# An antibody Fv against TusC, side chain by side chain

The target was TusC, a sulfurtransferase complex subunit from an Oceanospirillaceae bacterium. The site spanned helices, strands and loops, mixing charged, polar and hydrophobic side chains.

Target sequence: MSCLISLTQSPYGSRSAKESLDAALVLAAFEQNPGLLFIDNGVLQLLPKGQQPSPHKHIGKIINALEMYDIHELWVETESLQELGLQASQLSQPVKLIGRQQLSELWSNYDQHLVF

Starting Fv: VH: EVKLLESGPGLVQPSQTLSLTCTVSGFSLTDYGVSWVRQPPGKGLEWIAAISQEDNKYYNSALKSRLSINRDTSKSQVFLKMNSLQTEDTAIYFCTRKNILGSFDYWGPGTMVTVSS VL: DIQMTQSPPSLSASLGDKVTITCQASQDVGLYVAWYQQKPGKAPRQLIRYASKLELGTPSRFSGSGSGRDFSFSISNVASEDIASYYCLQYRNTWTFGAGTKLEIK

This is the structural model for those sequences.
Amino acid sequence: MSCLISLTQSPYGSRSAKESLDAALVLAAFEQNPGLLFIDNGVLQLLPKGQQPSPHKHIGKIINALEMYDIHELWVETESLQELGLQASQLSQPVKLIGRQQLSELWSNYDQHLVF
Amino acid sequence: EVKLLESGPGLVQPSQTLSLTCTVSGFSLTDYGVSWVRQPPGKGLEWIAAISQEDNKYYNSALKSRLSINRDTSKSQVFLKMNSLQTEDTAIYFCTRKNILGSFDYWGPGTMVTVSS
Amino acid sequence: DIQMTQSPPSLSASLGDKVTITCQASQDVGLYVAWYQQKPGKAPRQLIRYASKLELGTPSRFSGSGSGRDFSFSISNVASEDIASYYCLQYRNTWTFGAGTKLEIK
Repeated sequence: MSCLISLTQSPYGSRSAKESLDAALVLAAFEQNPGLLFIDNGVLQLLPKGQQPSPHKHIGKIINALEMYDIHELWVETESLQELGLQASQLSQPVKLIGRQQLSELWSNYDQHLVF
Repeated sequence: EVKLLESGPGLVQPSQTLSLTCTVSGFSLTDYGVSWVRQPPGKGLEWIAAISQEDNKYYNSALKSRLSINRDTSKSQVFLKMNSLQTEDTAIYFCTRKNILGSFDYWGPGTMVTVSS
Repeated sequence: DIQMTQSPPSLSASLGDKVTITCQASQDVGLYVAWYQQKPGKAPRQLIRYASKLELGTPSRFSGSGSGRDFSFSISNVASEDIASYYCLQYRNTWTFGAGTKLEIK
């Protein structure tokens, strides 16, 4: 069963982003080839240490270790980057960009979609 | 409606350069990439080159030294050039659309290229 | 480069049979395998993407399965319109087709 997991929460200002990422990683461990889609304020989870609005060390460690969790499919919505004034080169991980109007096509490739 | 259409010279001589054009409609080259696939008569499919919606270029490693892929997004066209043609390059050449995960979902009808003296 | 070893190179089946074609990748390709049908003189048609997802308009008697390095494509209840060549494609790292399988009906 394949799963696309959308991460929408900022790492900033609360624990909800950390709790959502932890939950997403647990769910990803039970799925074959899980994908992560960072969208809206969730893109901020991919900023390098020292640029993250929430300096929670745990989120940075998880993001830097995604490959060790066999999570290789990282998607970022292009419009979310643009709305935040960011470029893909500023992100801590290599990502695949996807346009907002192409999201439904991306979703059609997975058995389940989970949004946090 | 998504469409792709190949055009090319048909007959070319050995050592010459092949120029192929893929004209697309129903989608923007800034949203989807395009790939070239060839098939020699009676043989299987062989991927040759691709260009992404971000203008990243990919070439089959065995052919890379002879290939160049480019695009003109304003004309909805993708171009393939292959230098130093040999008779073994005789094939049907297809252009095909890369979907967002990278497989080939729409195909042109193909154009036959014969390399012969 | 990733190699795709497709077998068998040809199949002969009776109407109503179930047939299975396999592809083995030289490296882990996850679920990034597609299956194509090509009838003589025509462009290939994508039947299956992402190892097991049927394209719109693909009859349900076609199926795909597998992950990593080992993939299978099956046609249940083979019909005369299934006479074609079939190809697997890996698309995780560049693009590699299998050598193809020609299906004939007896």

All structures and outcomes here came from a predictive model rather than measurement, and real binding may differ. Binder residues carry H: or L: for the heavy or light chain, target residues have no prefix, and numbering is sequential along each chain. Each step mutated the incumbent, the best design so far.

## The heavy-chain loops and the Glu105 helix

Step 1 put phenylalanine in place of H:Asp31 and lysine in place of H:Tyr32, a pair predicted to improve binding. Position 31 kept its backbone hydrogen bond to Gln102, while lysine replaced tyrosine's hydrogen bond and packing against Glu105 with a salt bridge. Nearby, H:Ile100 traded contact with Leu106 for Ile98 and gained a backbone hydrogen bond to Glu105. A more positive loop plausibly suited that glutamate, and both mutations were carried forward.

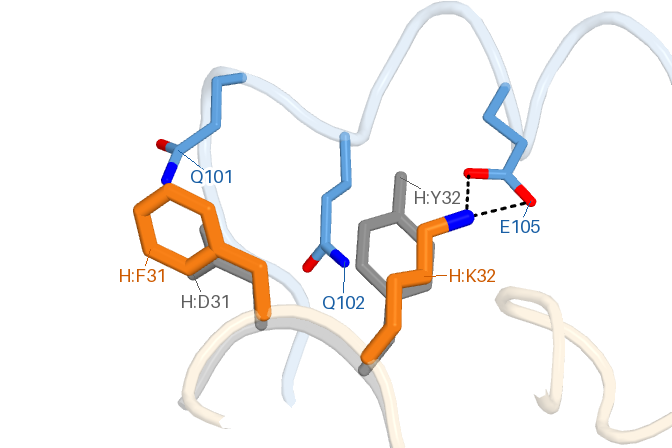
Phenylalanine at H:31 and lysine at H:32 beside Gln101, Gln102 and Glu105, with old side chains gray, new ones orange and target residues blue. Each close-up shows one of several predicted models, with close polar atoms joined by dashes; a bond that most other predictions lack is treated as absent in the text.

For step 2, with arginine in place of H:Ile100 and threonine in place of L:Leu31, the computed result was much weaker binding. Isoleucine had nestled against Trp75, Ile98, Gln102 and Glu105, and leucine against Asn33. The variant could not be placed reliably, but a charge probably suited isoleucine's partly hydrophobic patch poorly.

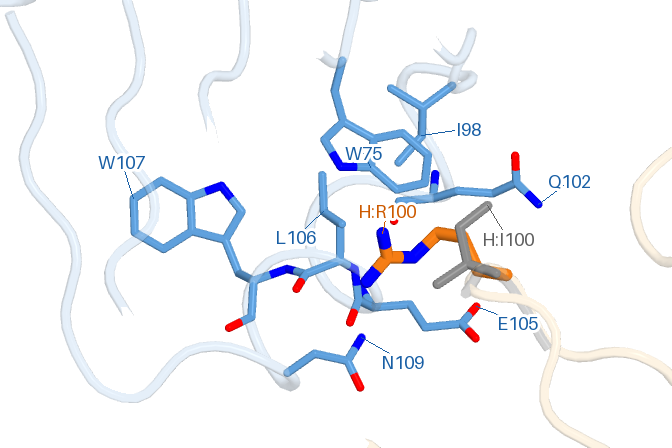
Arginine at H:100, overlaid on the incumbent's pose among Trp75, Ile98 and Glu105.

In step 3, with aspartate in place of H:Asn99 and tyrosine in place of H:Ile100, predicted association was strongly disfavored. No dependable pose emerged. Asparagine had only grazed Glu105, which aspartate might repel, and tyrosine may have been too bulky for isoleucine's niche.

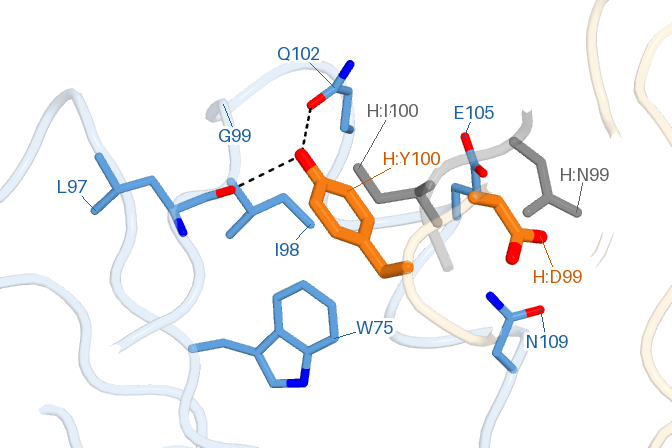
Aspartate at H:99 and tyrosine at H:100 with Trp75, Ile98 and Glu105.

When step 4 introduced aspartate in place of H:Ile100 and asparagine in place of L:Lys53, modelled binding was greatly weakened. Lysine had lain against Asn109 and Tyr110 and formed a salt bridge with Asp111. The new contacts were uncertain, but the pair removed both a hydrophobic side chain and a complementary charge.

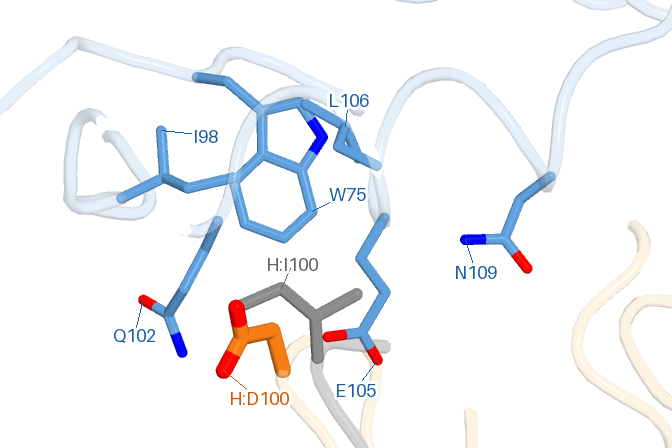
Aspartate at H:100, overlaid on the incumbent's pose near Trp75, Ile98 and Glu105.

The step 5 variant, with aspartate in place of H:Ile100 and glycine in place of L:Lys53, was expected to bind far less tightly. Its pose was also unresolved. Glycine could offer Asp111 no salt bridge, and aspartate may have been unwelcome beside Glu105.

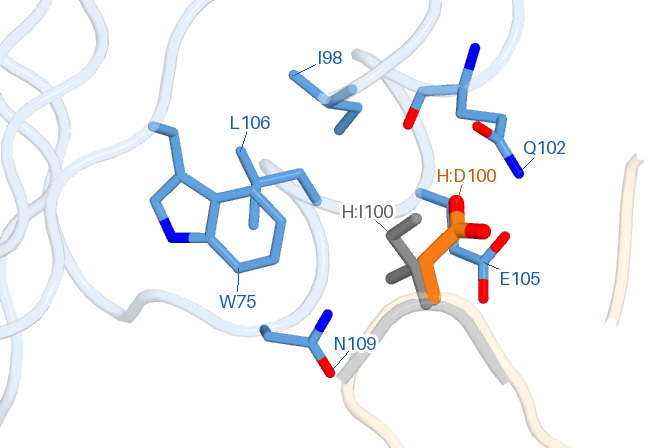
Aspartate at H:100, superimposed on the incumbent's pose beside Gln102, Glu105 and Leu106.

## Around Asn109 and the neighboring helix face

In step 6, the binder with histidine in place of L:Tyr50 and serine in place of L:Lys53 was predicted to bind much less avidly. Both original residues had rested on Asn109 and Tyr110. Without a trustworthy pose, losing the charge opposite Asp111 was only one possible explanation.

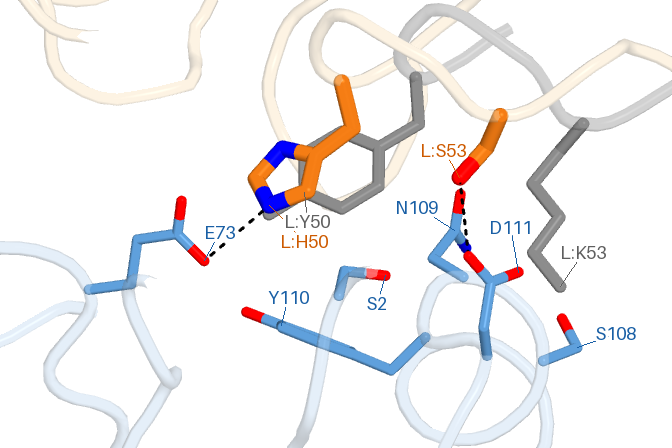
Histidine at L:50 and serine at L:53 with Glu73, Asn109, Tyr110 and Asp111.

Step 7 tried alanine in place of L:Tyr32 and arginine in place of L:Lys53, which was predicted to compromise binding severely. Tyrosine had packed against Glu73 and hydrogen-bonded to it and Lys96. The new arrangement was unclear: alanine may have left a gap, or arginine may have fitted badly despite keeping the charge.

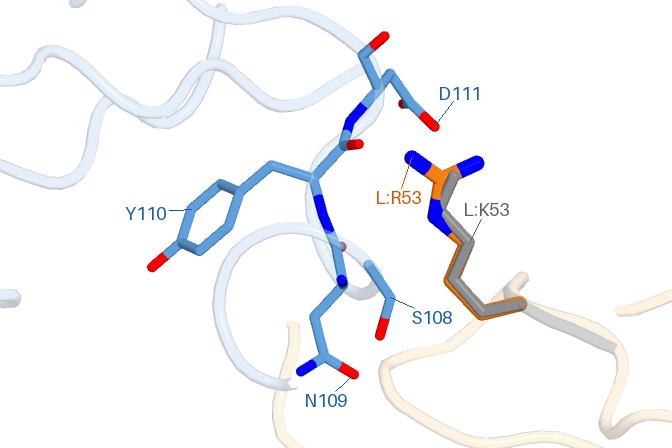
Arginine at L:53, overlaid on the incumbent's pose near Asn109, Tyr110 and Asp111.

For step 8, proline in place of H:Ile100 and phenylalanine in place of H:Leu101 gave much weaker computed binding. Leucine had sat against Trp75 and Asn109. No reliable complex emerged, but proline restricts the backbone and phenylalanine needs more room, so either could have disturbed the loop's fit against Trp75.

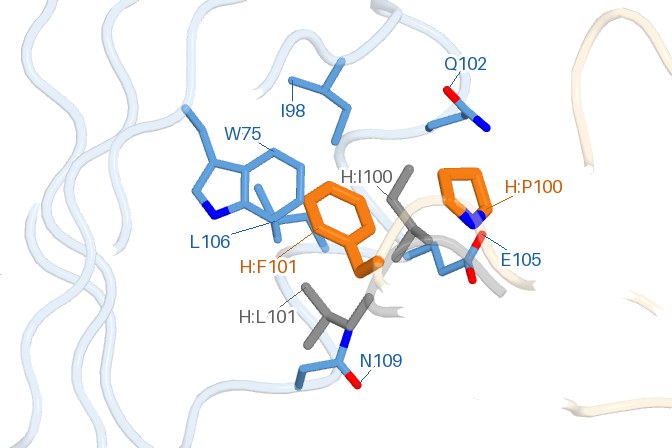
Proline at H:100 and phenylalanine at H:101, overlaid on the incumbent's pose near Trp75 and Asn109.

With tyrosine in place of H:Asn99 and isoleucine in place of L:Arg49 in step 9, modelled association was heavily disfavored. The framework arginine had hydrogen-bonded to Ser108 and Asn109, which isoleucine's side chain cannot do. Tyrosine might also have crowded the heavy-chain loop, though the pose was too uncertain to tell.

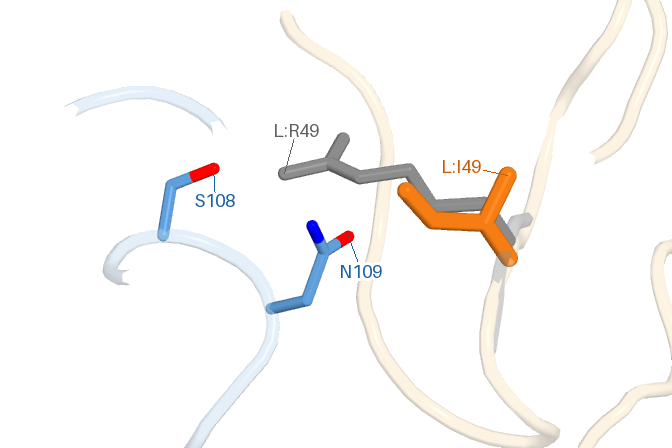
Isoleucine at L:49, overlaid on the incumbent's pose beside Ser108 and Asn109.

When step 10 put asparagine in place of H:Phe31 and glutamate in place of H:Asn99, predicted binding fell sharply. Position 31 had bonded to Gln102 through its backbone, position 99 had scarcely reached Glu105, and the variant had no clear pose. The contacts therefore explained little, although repulsion between the glutamates was possible.

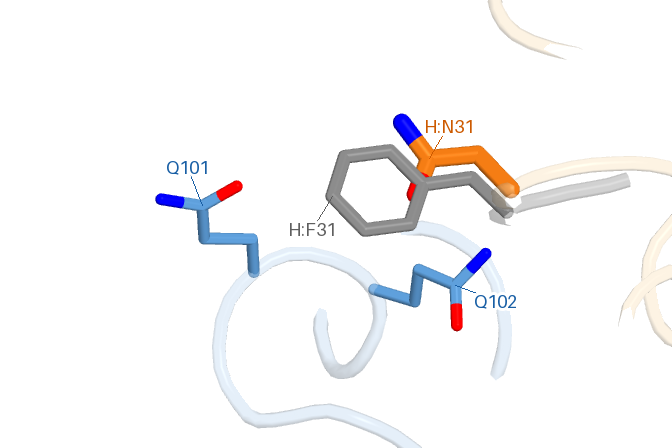
Asparagine at H:31 with Gln101 and Gln102.

The step 11 variant, with tyrosine in place of H:Asn99 and arginine in place of L:Lys53, was expected to bind much less tightly than the incumbent, still the step 1 design. Its contacts could not be established. Larger side chains may have fitted poorly near Glu105 or Asp111, but neither mutation was tested alone.

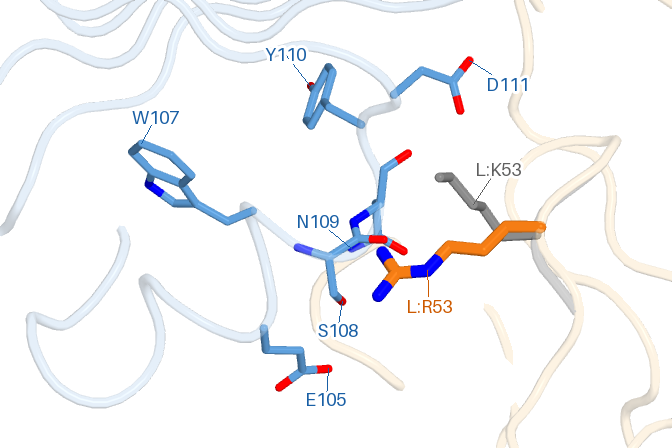
Arginine at L:53, superimposed on the incumbent's pose beside Ser108, Asn109 and Asp111.

## Around Glu73 and Trp75

In step 12, the binder with leucine in place of L:Tyr32 and histidine in place of L:Tyr50 was predicted to bind far more avidly, and it became the incumbent. Leucine kept the packing against Glu73 but gave up the hydrogen bonds to Glu73 and Lys96. Histidine lay against Glu73 and Tyr110 and hydrogen-bonded to Glu73 and the Asn109 backbone.

Elsewhere, H:Leu101 gained a backbone hydrogen bond to Lys96, H:Ile100 regained Leu106, and L:Asp28 met Asp70. Hydrogen bonds from the H:Ile100 backbone to Glu105 and from L:Arg49 to Ser108 were lost. Histidine seemingly took over the polar role at Glu73. Since it had also appeared in step 6, any benefit probably depended on having L:Leu32, keeping L:Lys53, or both.

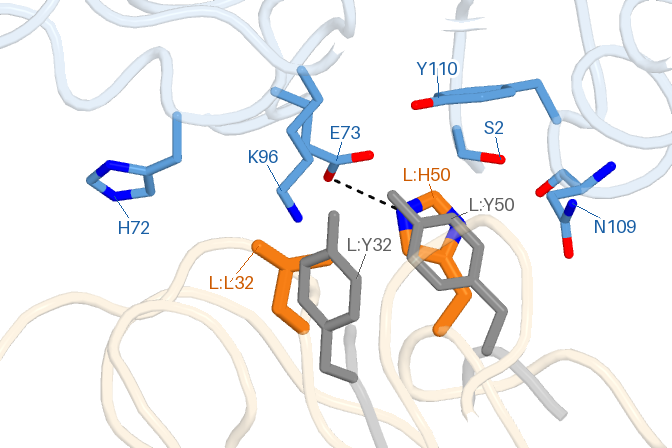
Leucine at L:32 and histidine at L:50 with Glu73, Lys96, Asn109 and Tyr110.

Step 13 set phenylalanine in place of H:Leu101 and tyrosine in place of L:Leu32, a pair expected to impair binding badly. The heavy-chain leucine had touched Trp75 and Asn109, and the light-chain one Glu73. Aromatic rings may have overfilled these spaces, though no reliable pose confirmed it.

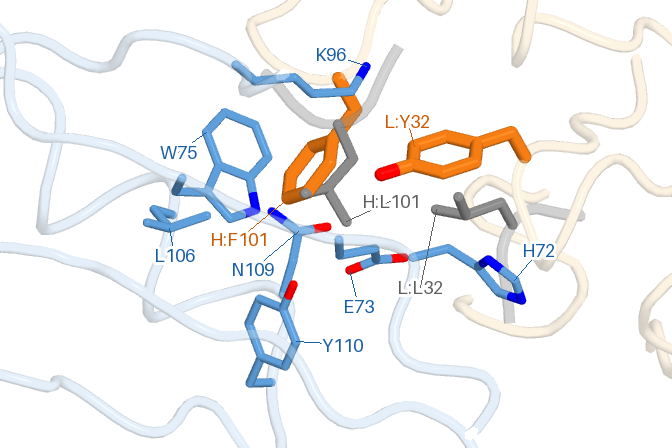
Phenylalanine at H:101 and tyrosine at L:32 with Glu73, Trp75 and Asn109.

For step 14, with tyrosine in place of both H:Leu101 and L:His50, computed binding was far weaker. The geometry was again uncertain. Losing histidine's link between Glu73 and Asn109 could have mattered, as could another bulky ring beside Trp75.

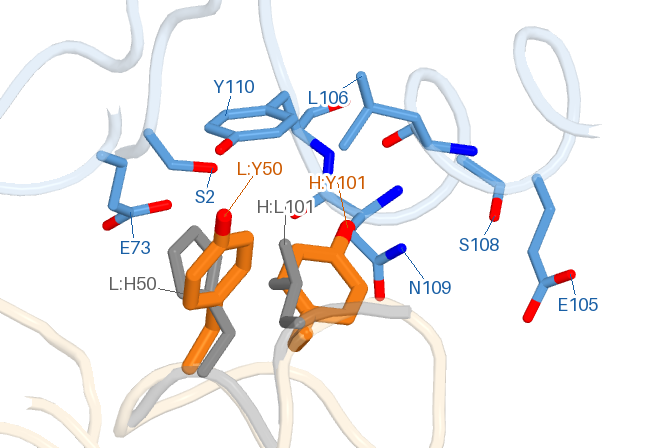
Tyrosines at H:101 and L:50, overlaid on the incumbent's pose near Glu73, Asn109 and Tyr110.

## The loop bearing Asp70 and His72

In step 15, with asparagine in place of L:Asp28 and phenylalanine in place of L:Gly30, predicted association was strongly disfavored. Asparagine replaced a like-charge encounter with Asp70 by a hydrogen bond, but lost aspartate's hydrogen bonds to His72. Phenylalanine pressed against Asp70 and His72, where glycine had merely brushed Asn33 and His72.

Meanwhile, L:Arg92 lost contact with His72, L:Leu32 with Glu73, and H:Leu101 its hydrogen bond to Lys96. Although L:Arg49 recovered its bonds to Ser108, H:Asp105 came close to the similarly charged Glu105. The local gains apparently came at the cost of the wider fit.

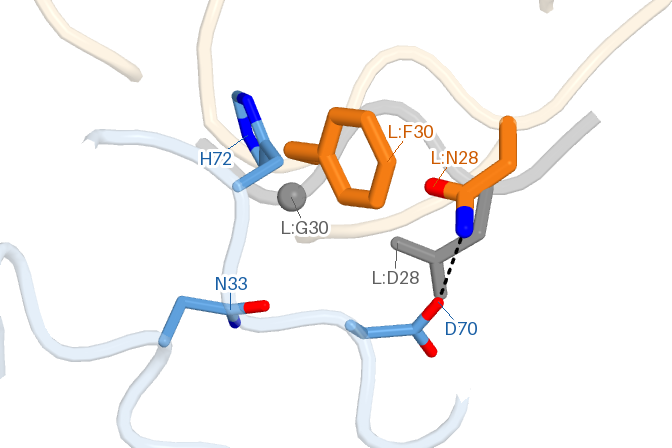
Asparagine at L:28 and phenylalanine at L:30 with Asn33, Asp70 and His72.

## The whole interface

The best design came from step 12, combining H:Phe31, H:Lys32, L:Leu32 and L:His50. It was predicted to bind far better than the starting Fv, with moderate confidence in the modelled interface.

Final Fv: VH: EVKLLESGPGLVQPSQTLSLTCTVSGFSLTFKGVSWVRQPPGKGLEWIAAISQEDNKYYNSALKSRLSINRDTSKSQVFLKMNSLQTEDTAIYFCTRKNILGSFDYWGPGTMVTVSS VL: DIQMTQSPPSLSASLGDKVTITCQASQDVGLLVAWYQQKPGKAPRQLIRHASKLELGTPSRFSGSGSGRDFSFSISNVASEDIASYYCLQYRNTWTFGAGTKLEIK

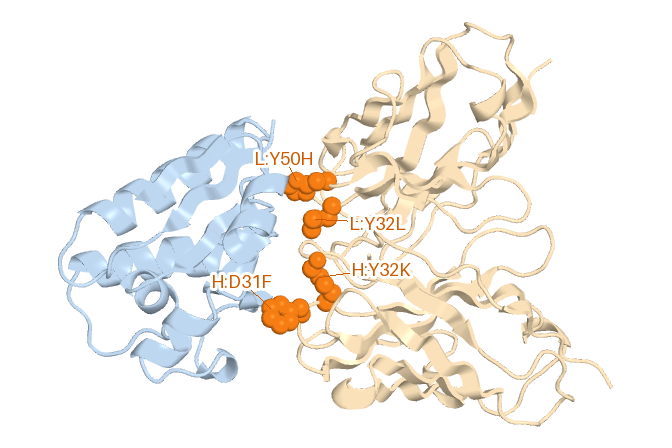
The final complex, with TusC pale blue, the binder pale orange and side chains changed from the start as orange spheres.

The predictions favored aliphatic side chains at the center: H:Ile100 against Trp75, Ile98 and Leu106, and H:Leu101 against Trp75 and Asn109. Around them, positive residues met target acids, with H:Lys32 at Glu105, L:Lys53 at Asp111 and the unmutated L:Arg92 at Glu67. At Glu73, the preferred pairing was leucine at L:32 for packing and histidine at L:50 for hydrogen bonding. H:Phe31 rested on Gln101, and L:Arg49 bonded to Asn109.

The predictions disfavored variants with charged, aromatic or proline residues at H:100, aromatics at H:101, acids or tyrosine at H:99, bulk at L:30, or replacements for L:Arg49 and L:Lys53. Because every mutation came with a partner, these preferences applied to combinations rather than to any residue alone.